# Substitutions in a minibinder against Protein Syd

A histidine on one of the target's helices, beside a patch of hydrophobic strand residues, marked the site, with charged helices and loops around it. The target was Protein Syd from Aliidiomarina, possibly a single domain of it, and the binder was a helical miniprotein of 93 residues. Every structure and binding effect described here was a computational prediction, not a measurement.

Target sequence: MSDVVKALTKLHERYQSAYEEQDLLPQTDYMEEWSGTCYQGEVKYGLIGWKPCKQEPEFDFSAIEKGLELSLHTDVAEFYGSFYAGDLHLSYAGEDFTLLQVIHPQDADRLQRNLIGHVLMQQRLKQEVTLFVGVGTSSEDLIISVDNKTGVVGLEYVGKEQHAKLANSLAELLANATPRVVTDQ

Starting binder sequence: MDIIEAIAKFKSEIDVDEDPELFDRAFEFAAELGYRSRRRSALELLEHAKEKVKRRFPELSEEELEKAFEIIKRIIIILFGDDDDDELEELLR

In silico complex, binder last:
């Protein structure tokens, strides 16, 4: 088990515990065709509860890597390929953010298409490739990304290069991030 | 359209060089929509983009905003379009 998968597993446990301590279950968008993975409980106002479950089989990025002629950093492949889950609202190092997860194999397909657009945009702008893993809360164009060569986790504005370092690795971020209990989606 | 076909089509669209600065800004906005809203349908993404494009690019003329939106629409359809989405086909007309 990689360092990313170990840290993400423990983070999911902490995340669920934070909600359970308030007698809550974290919520995500309901899509009827995405049932059968992580959804829990009844649909209410277009939302449904969720609990993480392991991907079996794990999602495979080989098609996107072949098409882009680019290897994705294994931290990011393991991050997105380990669980079906809702997104994770977190804090770390004075930043509030949301780390992305995938709910279902069809959501994993949409994530890959989003990564394609992101990487192609960066290549057109002649930027170093980063791989998004989350979105910031302070600005609509702020994202959390992993440098594809180094594995460094940082902040960047869309269309710009990383401007601040959050962590030396995704495993470090995941191991130290604090869950935020969000009730007013 | 599969992911390899989507990449090939995207690369051919990126090589269009009519207004590269406007294209780049439209591309950045389309990517921004994806990061936060990828689970919405392509139609919902396009409706969301139409509501926000003027606010996102306040310096652009109405003509430039129309061109930017057409670029955003093309990108969203290539990446997130469903082959069977009849409503999306109507927007393309």
């Amino acid at each position: 088990m990689s360092d990313v998968v170990k840290a993400l597993t423990k983070l999911h446990e902490r995340y669920q515990s934070a909600y359970e301590e308030q007698d809550l279950l974290p919520q995500t968008d309901y899509m009827e065709e995405w049932s059968g993975t992580c959804y829990q409980g009844e649909v209410k106002y277009g939302l449904i509860g969720w609990k993480p479950c392991k991907q079996e089989p794990e999602f495979d990025f080989s098609a996107i890597e072949k098409g882009l002629e680019l290897s994705l950093h294994t931290d990011v492949a393991e991050f997105y390929g380990s669980f079906y889950a809702g997104d994770l609202h977190l804090s770390y190092a004075g930043e509030d953010f949301t780390l992305l997860q995938v709910i279902h194999p069809q959501d994993a397909d949409r994530l890959q298409r989003n990564l394609i657009g992101h990487v192609l945009m960066q290549q057109r702008l002649k930027q170093e490739v980063t791989l998004f893993v989350g979105v910031g809360t302070s600005s609509e164009d702020l994202i959390i990304s992993v440098d594809n060569k180094t594995g460094v986790v940082g902040l960047e504005y869309v269309g710009k290069e990383q401007h601040a370092k959050l962590a030396n690795s995704l495993a470090e971020l995941l191991a130290n991030a604090t869950p935020r209990v969000v009730t007013d989606q | 359209m599969d992911i390899i076909e989507a990449i090939a089509k995207f690369k051919s669209e990126i090589d269009v060089d009519e207004d590269p600065e406007l294209f780049d800004r439209a591309f950045e906005f389309a990517a921004e929509l994806g990061y936060r809203s990828r689970r919405r349908s392509a139609l919902e993404l396009l409706e969301h983009a139409k509501e926000k494009v003027k606010r996102r690019f306040p310096e652009l003329s109405e003509e430039e905003l129309e061109k930017a939106f057409e670029i955003i629409k093309r990108i969203i359809i290539i990446l997130f379009g469903d082959d069977d989405d009849d409503e999306l086909e109507e927007l393309l007309r």

Each step made substitutions in the reference, the best design up to that point, and was compared with it. Substituted residues always belonged to the binder.

## Step 1: Lys11 to Thr, Arg39 to Phe

Lys11 only grazed the target. Arg39, in a loop, packed against target Trp34 and Ile103, formed salt bridges with Asp87 and Asp107, and hydrogen-bonded to the Gln101 backbone. The pair was predicted to diminish binding and was dropped.

Thr11 stayed peripheral, while Phe39 only packed against target Arg110. An aromatic ring cannot pair with carboxylates, so the lost arginine network was the likelier cause.

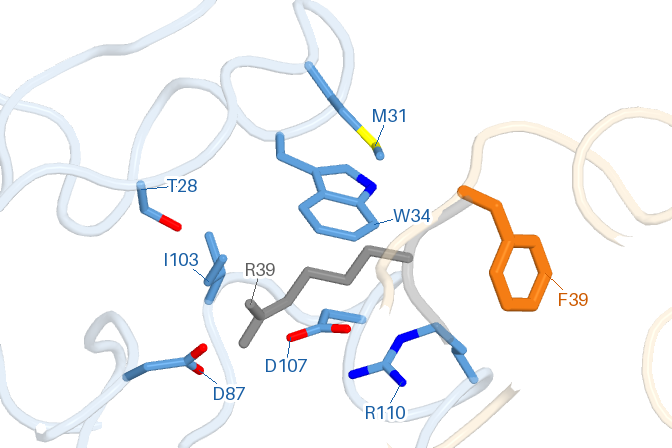
Arg39 to Phe near target Trp34, Asp87, Asp107 and Arg110, with the old side chain gray, the new one orange and target residues blue. Only one of the repeated predictions is pictured each time, with dashes for its possible hydrogen bonds; the discussion ignores those that don't recur across predictions.

## Step 2: Arg40 to Asp, Lys52 to Arg

Arg40 hydrogen-bonded through its backbone to target Arg110, and Lys52 formed a salt bridge with target Glu140. Predicted binding was essentially unchanged, and the reference stood.

Both interactions survived, plausibly because a backbone bond can tolerate a different side chain and arginine preserves lysine's charge.

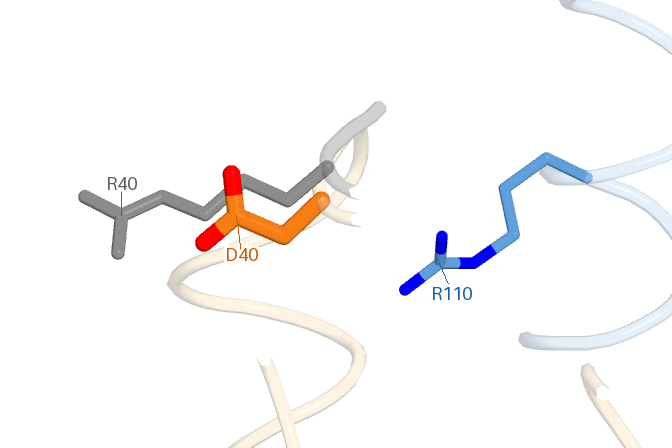
Arg40 to Asp beside target Arg110.

## Step 3: Phe27 to Tyr, Tyr35 to Lys

On the binder's second helix, Phe27 lay against target Gly117, Leu120, Met121 and Arg124. Tyr35 packed on target His118, Phe132, Ile143 and Val158, with hydrogen bonds to His118 and Asn114. The substitutions were computed to be neutral and were not kept.

Tyr27 traded some packing for hydrogen bonds to the target backbone. Lys35 retained the His118 bond and the packing, suggesting that an aliphatic chain could stand in for the ring.

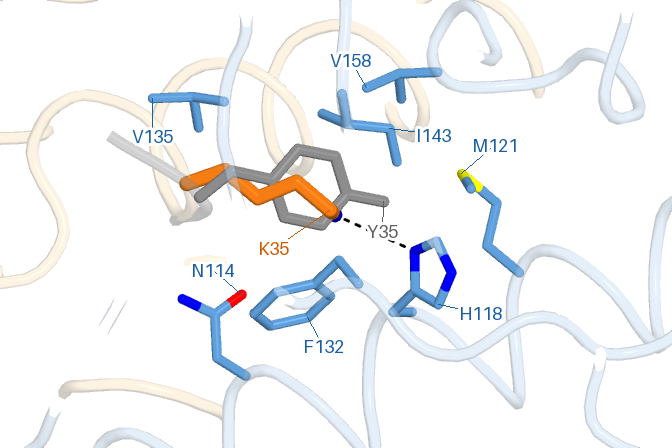
Tyr35 to Lys among target His118, Phe132, Ile143 and Val158.

## Step 4: Glu28 to Ile, Glu32 to Gln

Glu28 rested on target Met121 and Gly159, while Glu32 touched target Asp141 and sat near the like-charged Glu140. No clear change in binding was predicted, so the reference remained.

Ile28 extended its packing to target Leu125 and Val158, and Gln32 hydrogen-bonded to Asp141 and the Glu140 backbone. These attractive contacts did not explain the flat result.

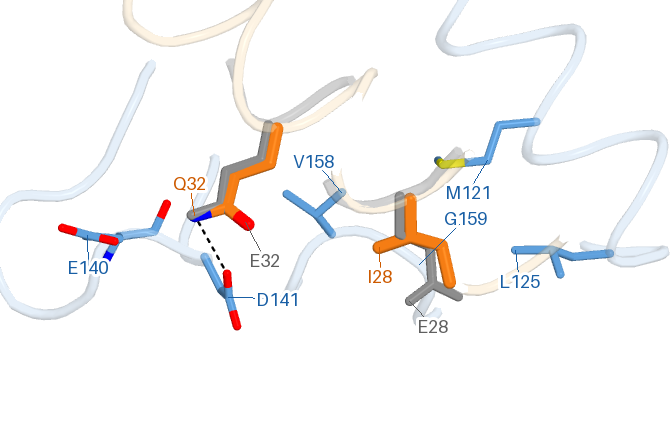
Glu28 to Ile and Glu32 to Gln near target Met121, Leu125, Glu140 and Asp141.

## Step 5: Tyr35 to Ile, Asp83 to Pro

Tyr35 occupied the hydrophobic patch by target His118, and Asp83, in a loop, had no lasting target contact. This combination was computed to be favorable and became the reference.

Ile35 packed on target His118, Phe132 and Ile143 without the tyrosine's hydrogen bonds, and Pro83 made no steady contact. A compact, branched side chain may have fitted the patch better, though proline could also have stiffened its loop.

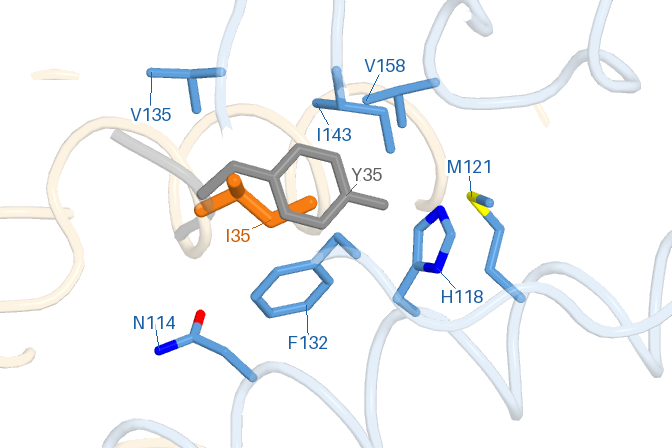
Tyr35 to Ile against target His118, Phe132 and Ile143.

## Step 6: Phe27 to Tyr, Ala31 to Lys

Phe27 packed on target Leu120, Met121 and Arg124, and Ala31 lightly brushed target Met121 and Val158. Together the substitutions were predicted to diminish binding sharply, and they were discarded.

Tyr27 shifted toward target Gly117, while Lys31 reached Asn114, His118 and Val158. Tyr27 had been tolerated in step 3, albeit with different neighbors, so suspicion fell on a long, charged residue crowding the space alanine had occupied.

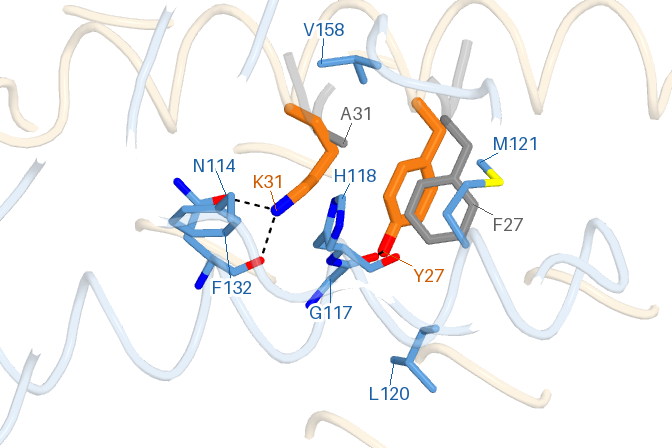
Phe27 to Tyr and Ala31 to Lys near target Asn114, Gly117, His118 and Met121.

## Step 7: Ile14 to Glu, Glu32 to Lys

Ile14, on the first helix, made no steady target contact. Glu32 faced the like charges of target Glu140 and Asp141. The pair was predicted to boost binding and was carried forward as the reference.

Glu14 formed a salt bridge with target Arg124, and Lys32 paired with Glu140 and Asp141. Turning repulsion into attraction was a plausible source of the gain, but this step could not apportion the credit.

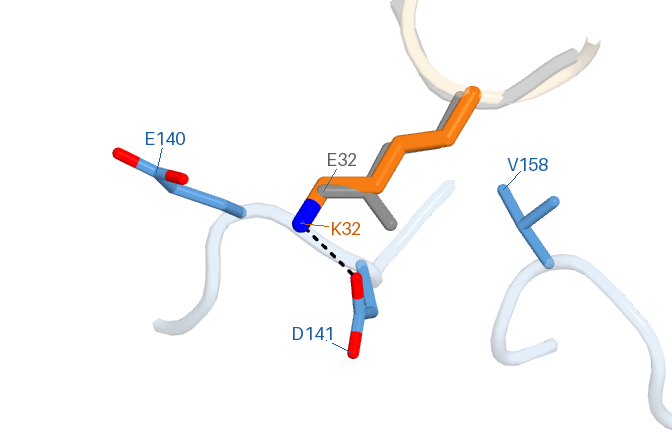
Glu32 to Lys beside target Glu140, Asp141 and Val158.

## Step 8: Asp24 to Tyr, Gly81 to Ala

Asp24 formed a salt bridge with target Arg124 and touched Leu125. The backbone of Gly81 hydrogen-bonded to target Arg113. The computed effect was strongly unfavorable, and the reference was retained.

Tyr24 kept only the Leu125 packing, and Ala81 lost the backbone bond. Either loss could have mattered, and glycine may have allowed a loop conformation that alanine resisted.

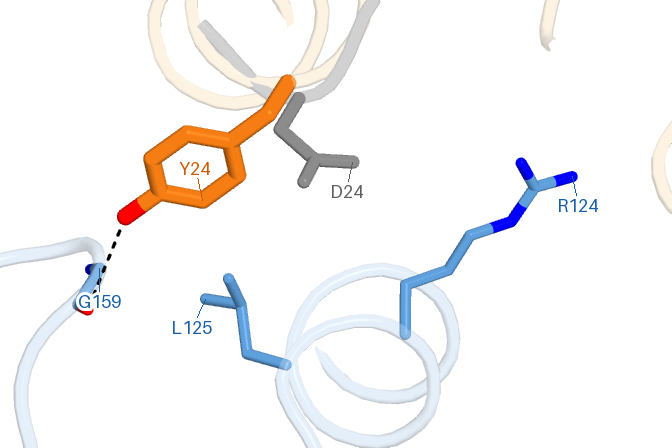
Asp24 to Tyr near target Arg124 and Leu125.

## Step 9: Glu14 to Met, Leu79 to Asn

Glu14 was paired with target Arg124, and Leu79, on the fourth helix, packed on target Leu120. These substitutions were predicted to diminish binding greatly and were rejected.

Met14 lay against target Leu120 and Arg124, while Asn79 turned to Arg113 and Asn114. Binder Phe27 also lost its packing on Leu120, so a polar residue at position 79 may have unsettled that hydrophobic cluster.

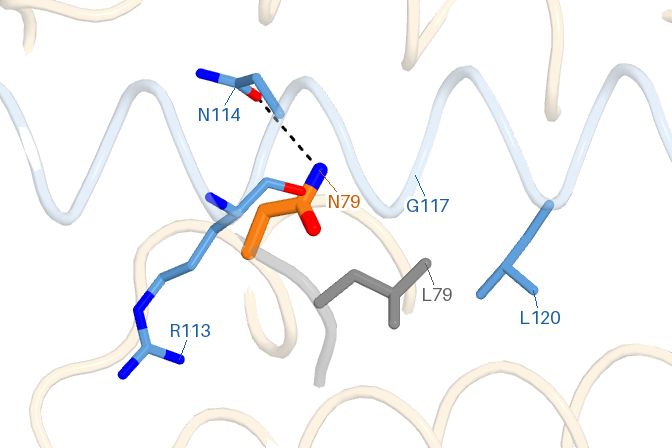
Leu79 to Asn near target Arg113, Asn114 and Leu120.

## Step 10: Glu14 to Met, Pro83 to Glu

Glu14 again began in its salt bridge with target Arg124, and Pro83 skimmed target Asp109 and Arg113. The change was computed to be neither favorable nor unfavorable, leaving the reference in place.

Both new residues made only glancing contact. The Glu14 bridge and the proline therefore seemed dispensable, which pointed indirectly to Ile35 in step 5, Lys32 in step 7 and Asn79 in step 9 as the influential substitutions.

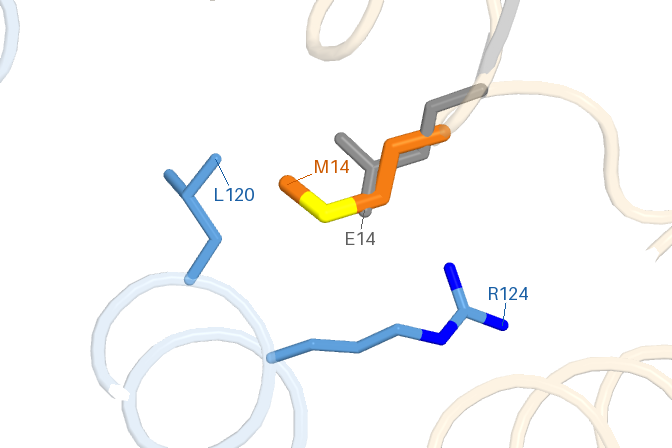
Glu14 to Met near target Leu120 and Arg124.

## Step 11: Phe23 to Trp, Arg39 to Ala

Phe23 packed on target Arg124. Arg39 held its network with target Trp34, Asp87, Gln101, Ile103 and Asp107, now including Thr28 and Arg110. The pair was computed to be unfavorable and was set aside.

Trp23 preserved the Arg124 packing, but Ala39 merely brushed Arg110. As in step 1, emptying the acidic pocket was the probable cost.

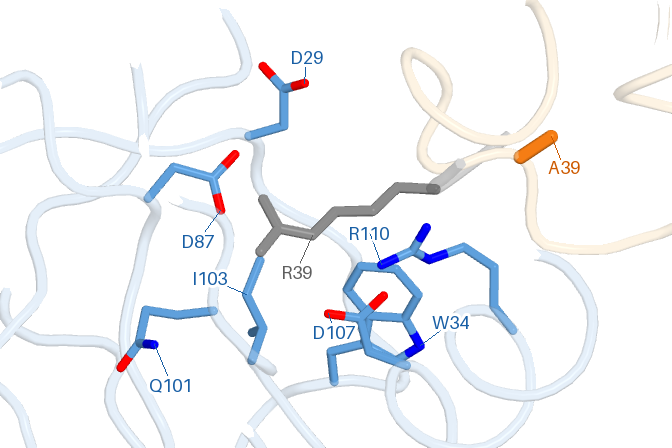
Arg39 to Ala near target Trp34, Asp87, Gln101 and Asp107.

## Step 12: Ile7 to Asp, Phe80 to Asp

Ile7 packed on target Gly67, Leu68 and Ile116, and Phe80 covered target Arg113, Asn114 and Gly117. The two aspartates were predicted to diminish binding severely and were not adopted.

Asp7 lost steady contact, and Asp80 scarcely reached Arg113. Short, charged side chains probably could not replace the lost hydrophobic packing, even with an arginine nearby.

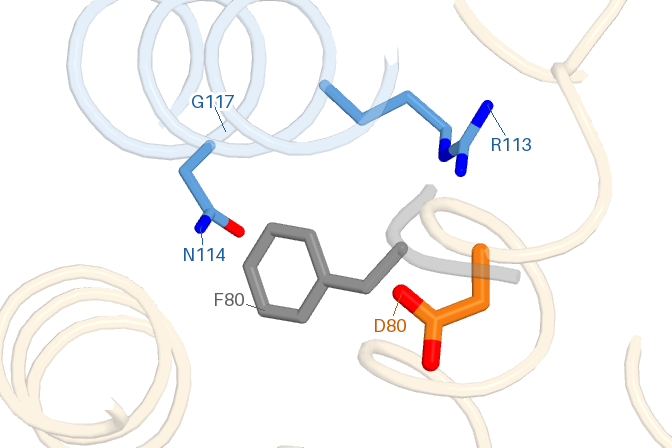
Phe80 to Asp near target Arg113, Asn114 and Gly117.

## Step 13: Ala6 to Ser, Phe23 to Tyr

Ala6 was in slight contact with target Arg113, and Phe23 lay on target Arg124. Predicted binding held level, and the reference stayed.

Ser6 added a hydrogen bond to Arg113 without evident benefit. Tyr23 packed as phenylalanine and tryptophan had, suggesting that this position accepted various aromatic rings.

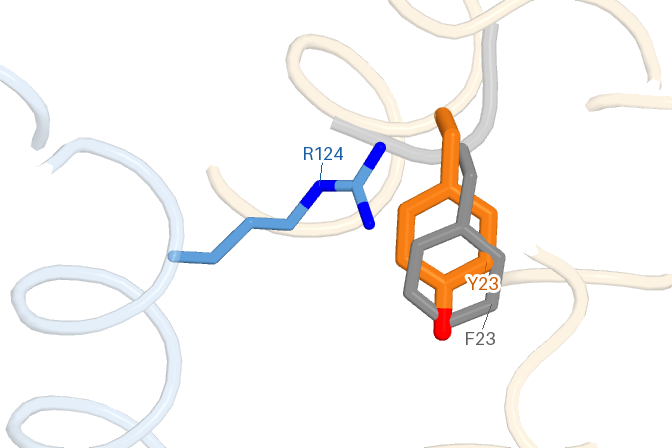
Phe23 to Tyr against target Arg124.

## Step 14: Ile35 to His, Gly81 to Asn

Ile35 sat on target His118, Phe132 and Ile143, while Gly81 made its backbone bond to target Arg113. This pairing was computed to be highly unfavorable and was abandoned.

His35 kept the packing and hydrogen-bonded to His118, much as tyrosine and lysine had. Asn81 lost the Arg113 bond, as alanine had. That recurring loss implicated the glycine's replacement, although giving up Ile35 may have contributed.

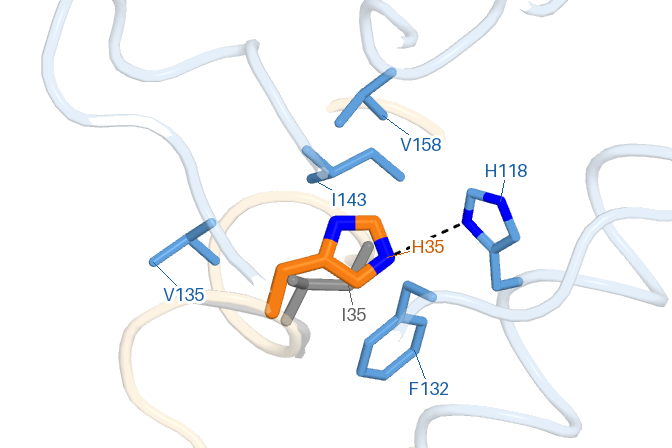
Ile35 to His among target His118, Phe132, Ile143 and Val158.

## Step 15: Ile7 to Gln, Lys32 to Arg

Ile7 rested against target Gly67, Leu68 and Ile116, and Lys32 bridged target Glu140 and Asp141. The substitutions were predicted to diminish binding, so neither was kept.

Arg32 reproduced the lysine's contacts, whereas Gln7 had no steady target contact. Lost hydrophobic packing at position 7 was the more likely explanation.

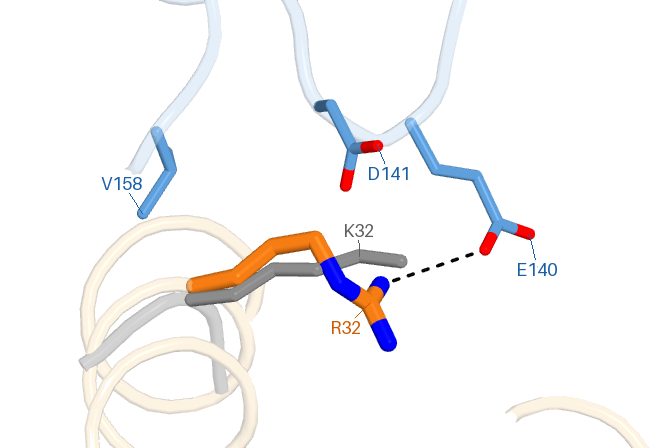
Lys32 to Arg beside target Glu140, Asp141 and Val158.

## Step 16: Ile7 to Phe, Arg39 to Lys

Ile7 filled its niche by target Leu68 and Ile116, and Arg39 engaged the pocket containing target Asp87 and Asp107. A large unfavorable effect was computed, and the reference was unchanged.

Phe7 left the niche for target Leu120. Lys39 reached target Thr28 and Trp34 but formed no salt bridge. Shape apparently mattered alongside hydrophobicity or charge, though the two positions' contributions could not be separated.

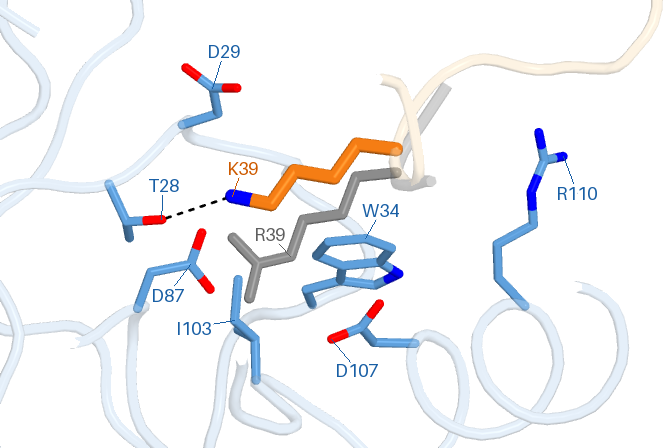
Arg39 to Lys near target Thr28, Trp34, Asp87 and Asp107.

## Step 17: Glu28 to Lys, Leu79 to Met

Glu28 packed on target Met121, Leu125 and Gly159, and Leu79 on target Leu120. The pair was predicted to diminish binding substantially and was dropped.

Lys28 kept the same partners, and Met79 added target Ile116. Binder Gly34 lost a backbone bond to target Asn114, and binder Phe80 its packing on target Gly117, but the contacts hardly explained so large an effect.

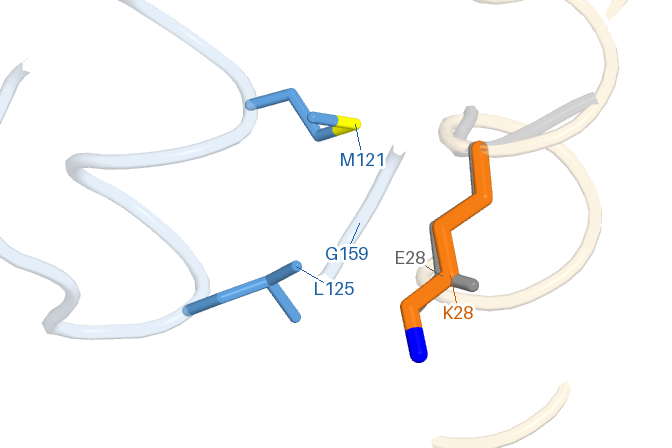
Glu28 to Lys near target Met121, Leu125 and Gly159.

## Step 18: Ile4 to Met, Asp82 to Trp

Ile4 touched target Lys66. Asp82 formed a salt bridge with target Arg110, close to the like-charged Asp109. The result was computed to be unfavorable, and the substitutions were not retained.

Met4 added contact with target Gly67, and Trp82 packed on Arg110 in place of the salt bridge. That exchange, or the accompanying loss of packing by binder Ile3, Ile7 and Phe80, may have been responsible.

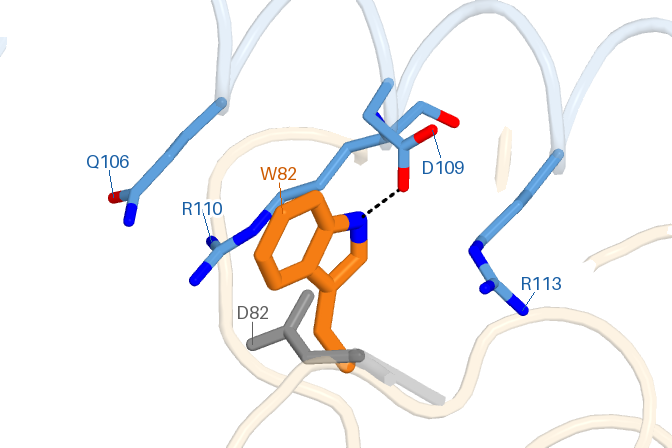
Asp82 to Trp near target Asp109, Arg110 and Arg113.

## The best design

The reference from step 7 was the best overall. It carried Ile14 to Glu, Glu32 to Lys, Tyr35 to Ile and Asp83 to Pro, and was predicted to bind better than the start, with a confidently modelled interface.

Final binder sequence: MDIIEAIAKFKSEEDVDEDPELFDRAFEFAAKLGIRSRRRSALELLEHAKEKVKRRFPELSEEELEKAFEIIKRIIIILFGDPDDDELEELLR

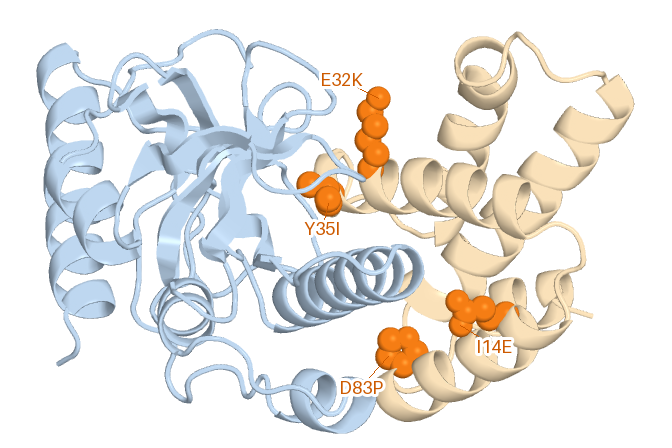
The whole final complex, with the target pale blue, the binder pale orange and side chains that differ from the start as orange spheres.

## What the predictions favored against this target

The predictions favored well-fitted hydrophobic side chains: binder Ile7 by target Leu68 and Ile116, Ile35 by target His118, Phe132 and Ile143, and Phe27, Leu79 and Phe80 along the target helix bearing Gly117 and Leu120. They favored arginine at binder position 39 for the pocket of target Asp87 and Asp107, and a positive charge at position 32 facing target Glu140 and Asp141. Binder Asp24 and Asp82, paired with target Arg124 and Arg110, also appeared worth keeping. Binder Arg36 hydrogen-bonded to the target backbone around Glu140 but was never varied.

Binder positions 6, 14, 23, 40 and 83 tolerated change, and extra hydrogen bonds did not reliably improve predicted binding. Because substitutions came in pairs, individual roles remained inferences. On that evidence, the predictions argued against replacing binder Arg39 or Gly81, lengthening Ala31 to lysine, putting an aromatic ring at position 7, or placing polar side chains at positions 7, 79 and 80.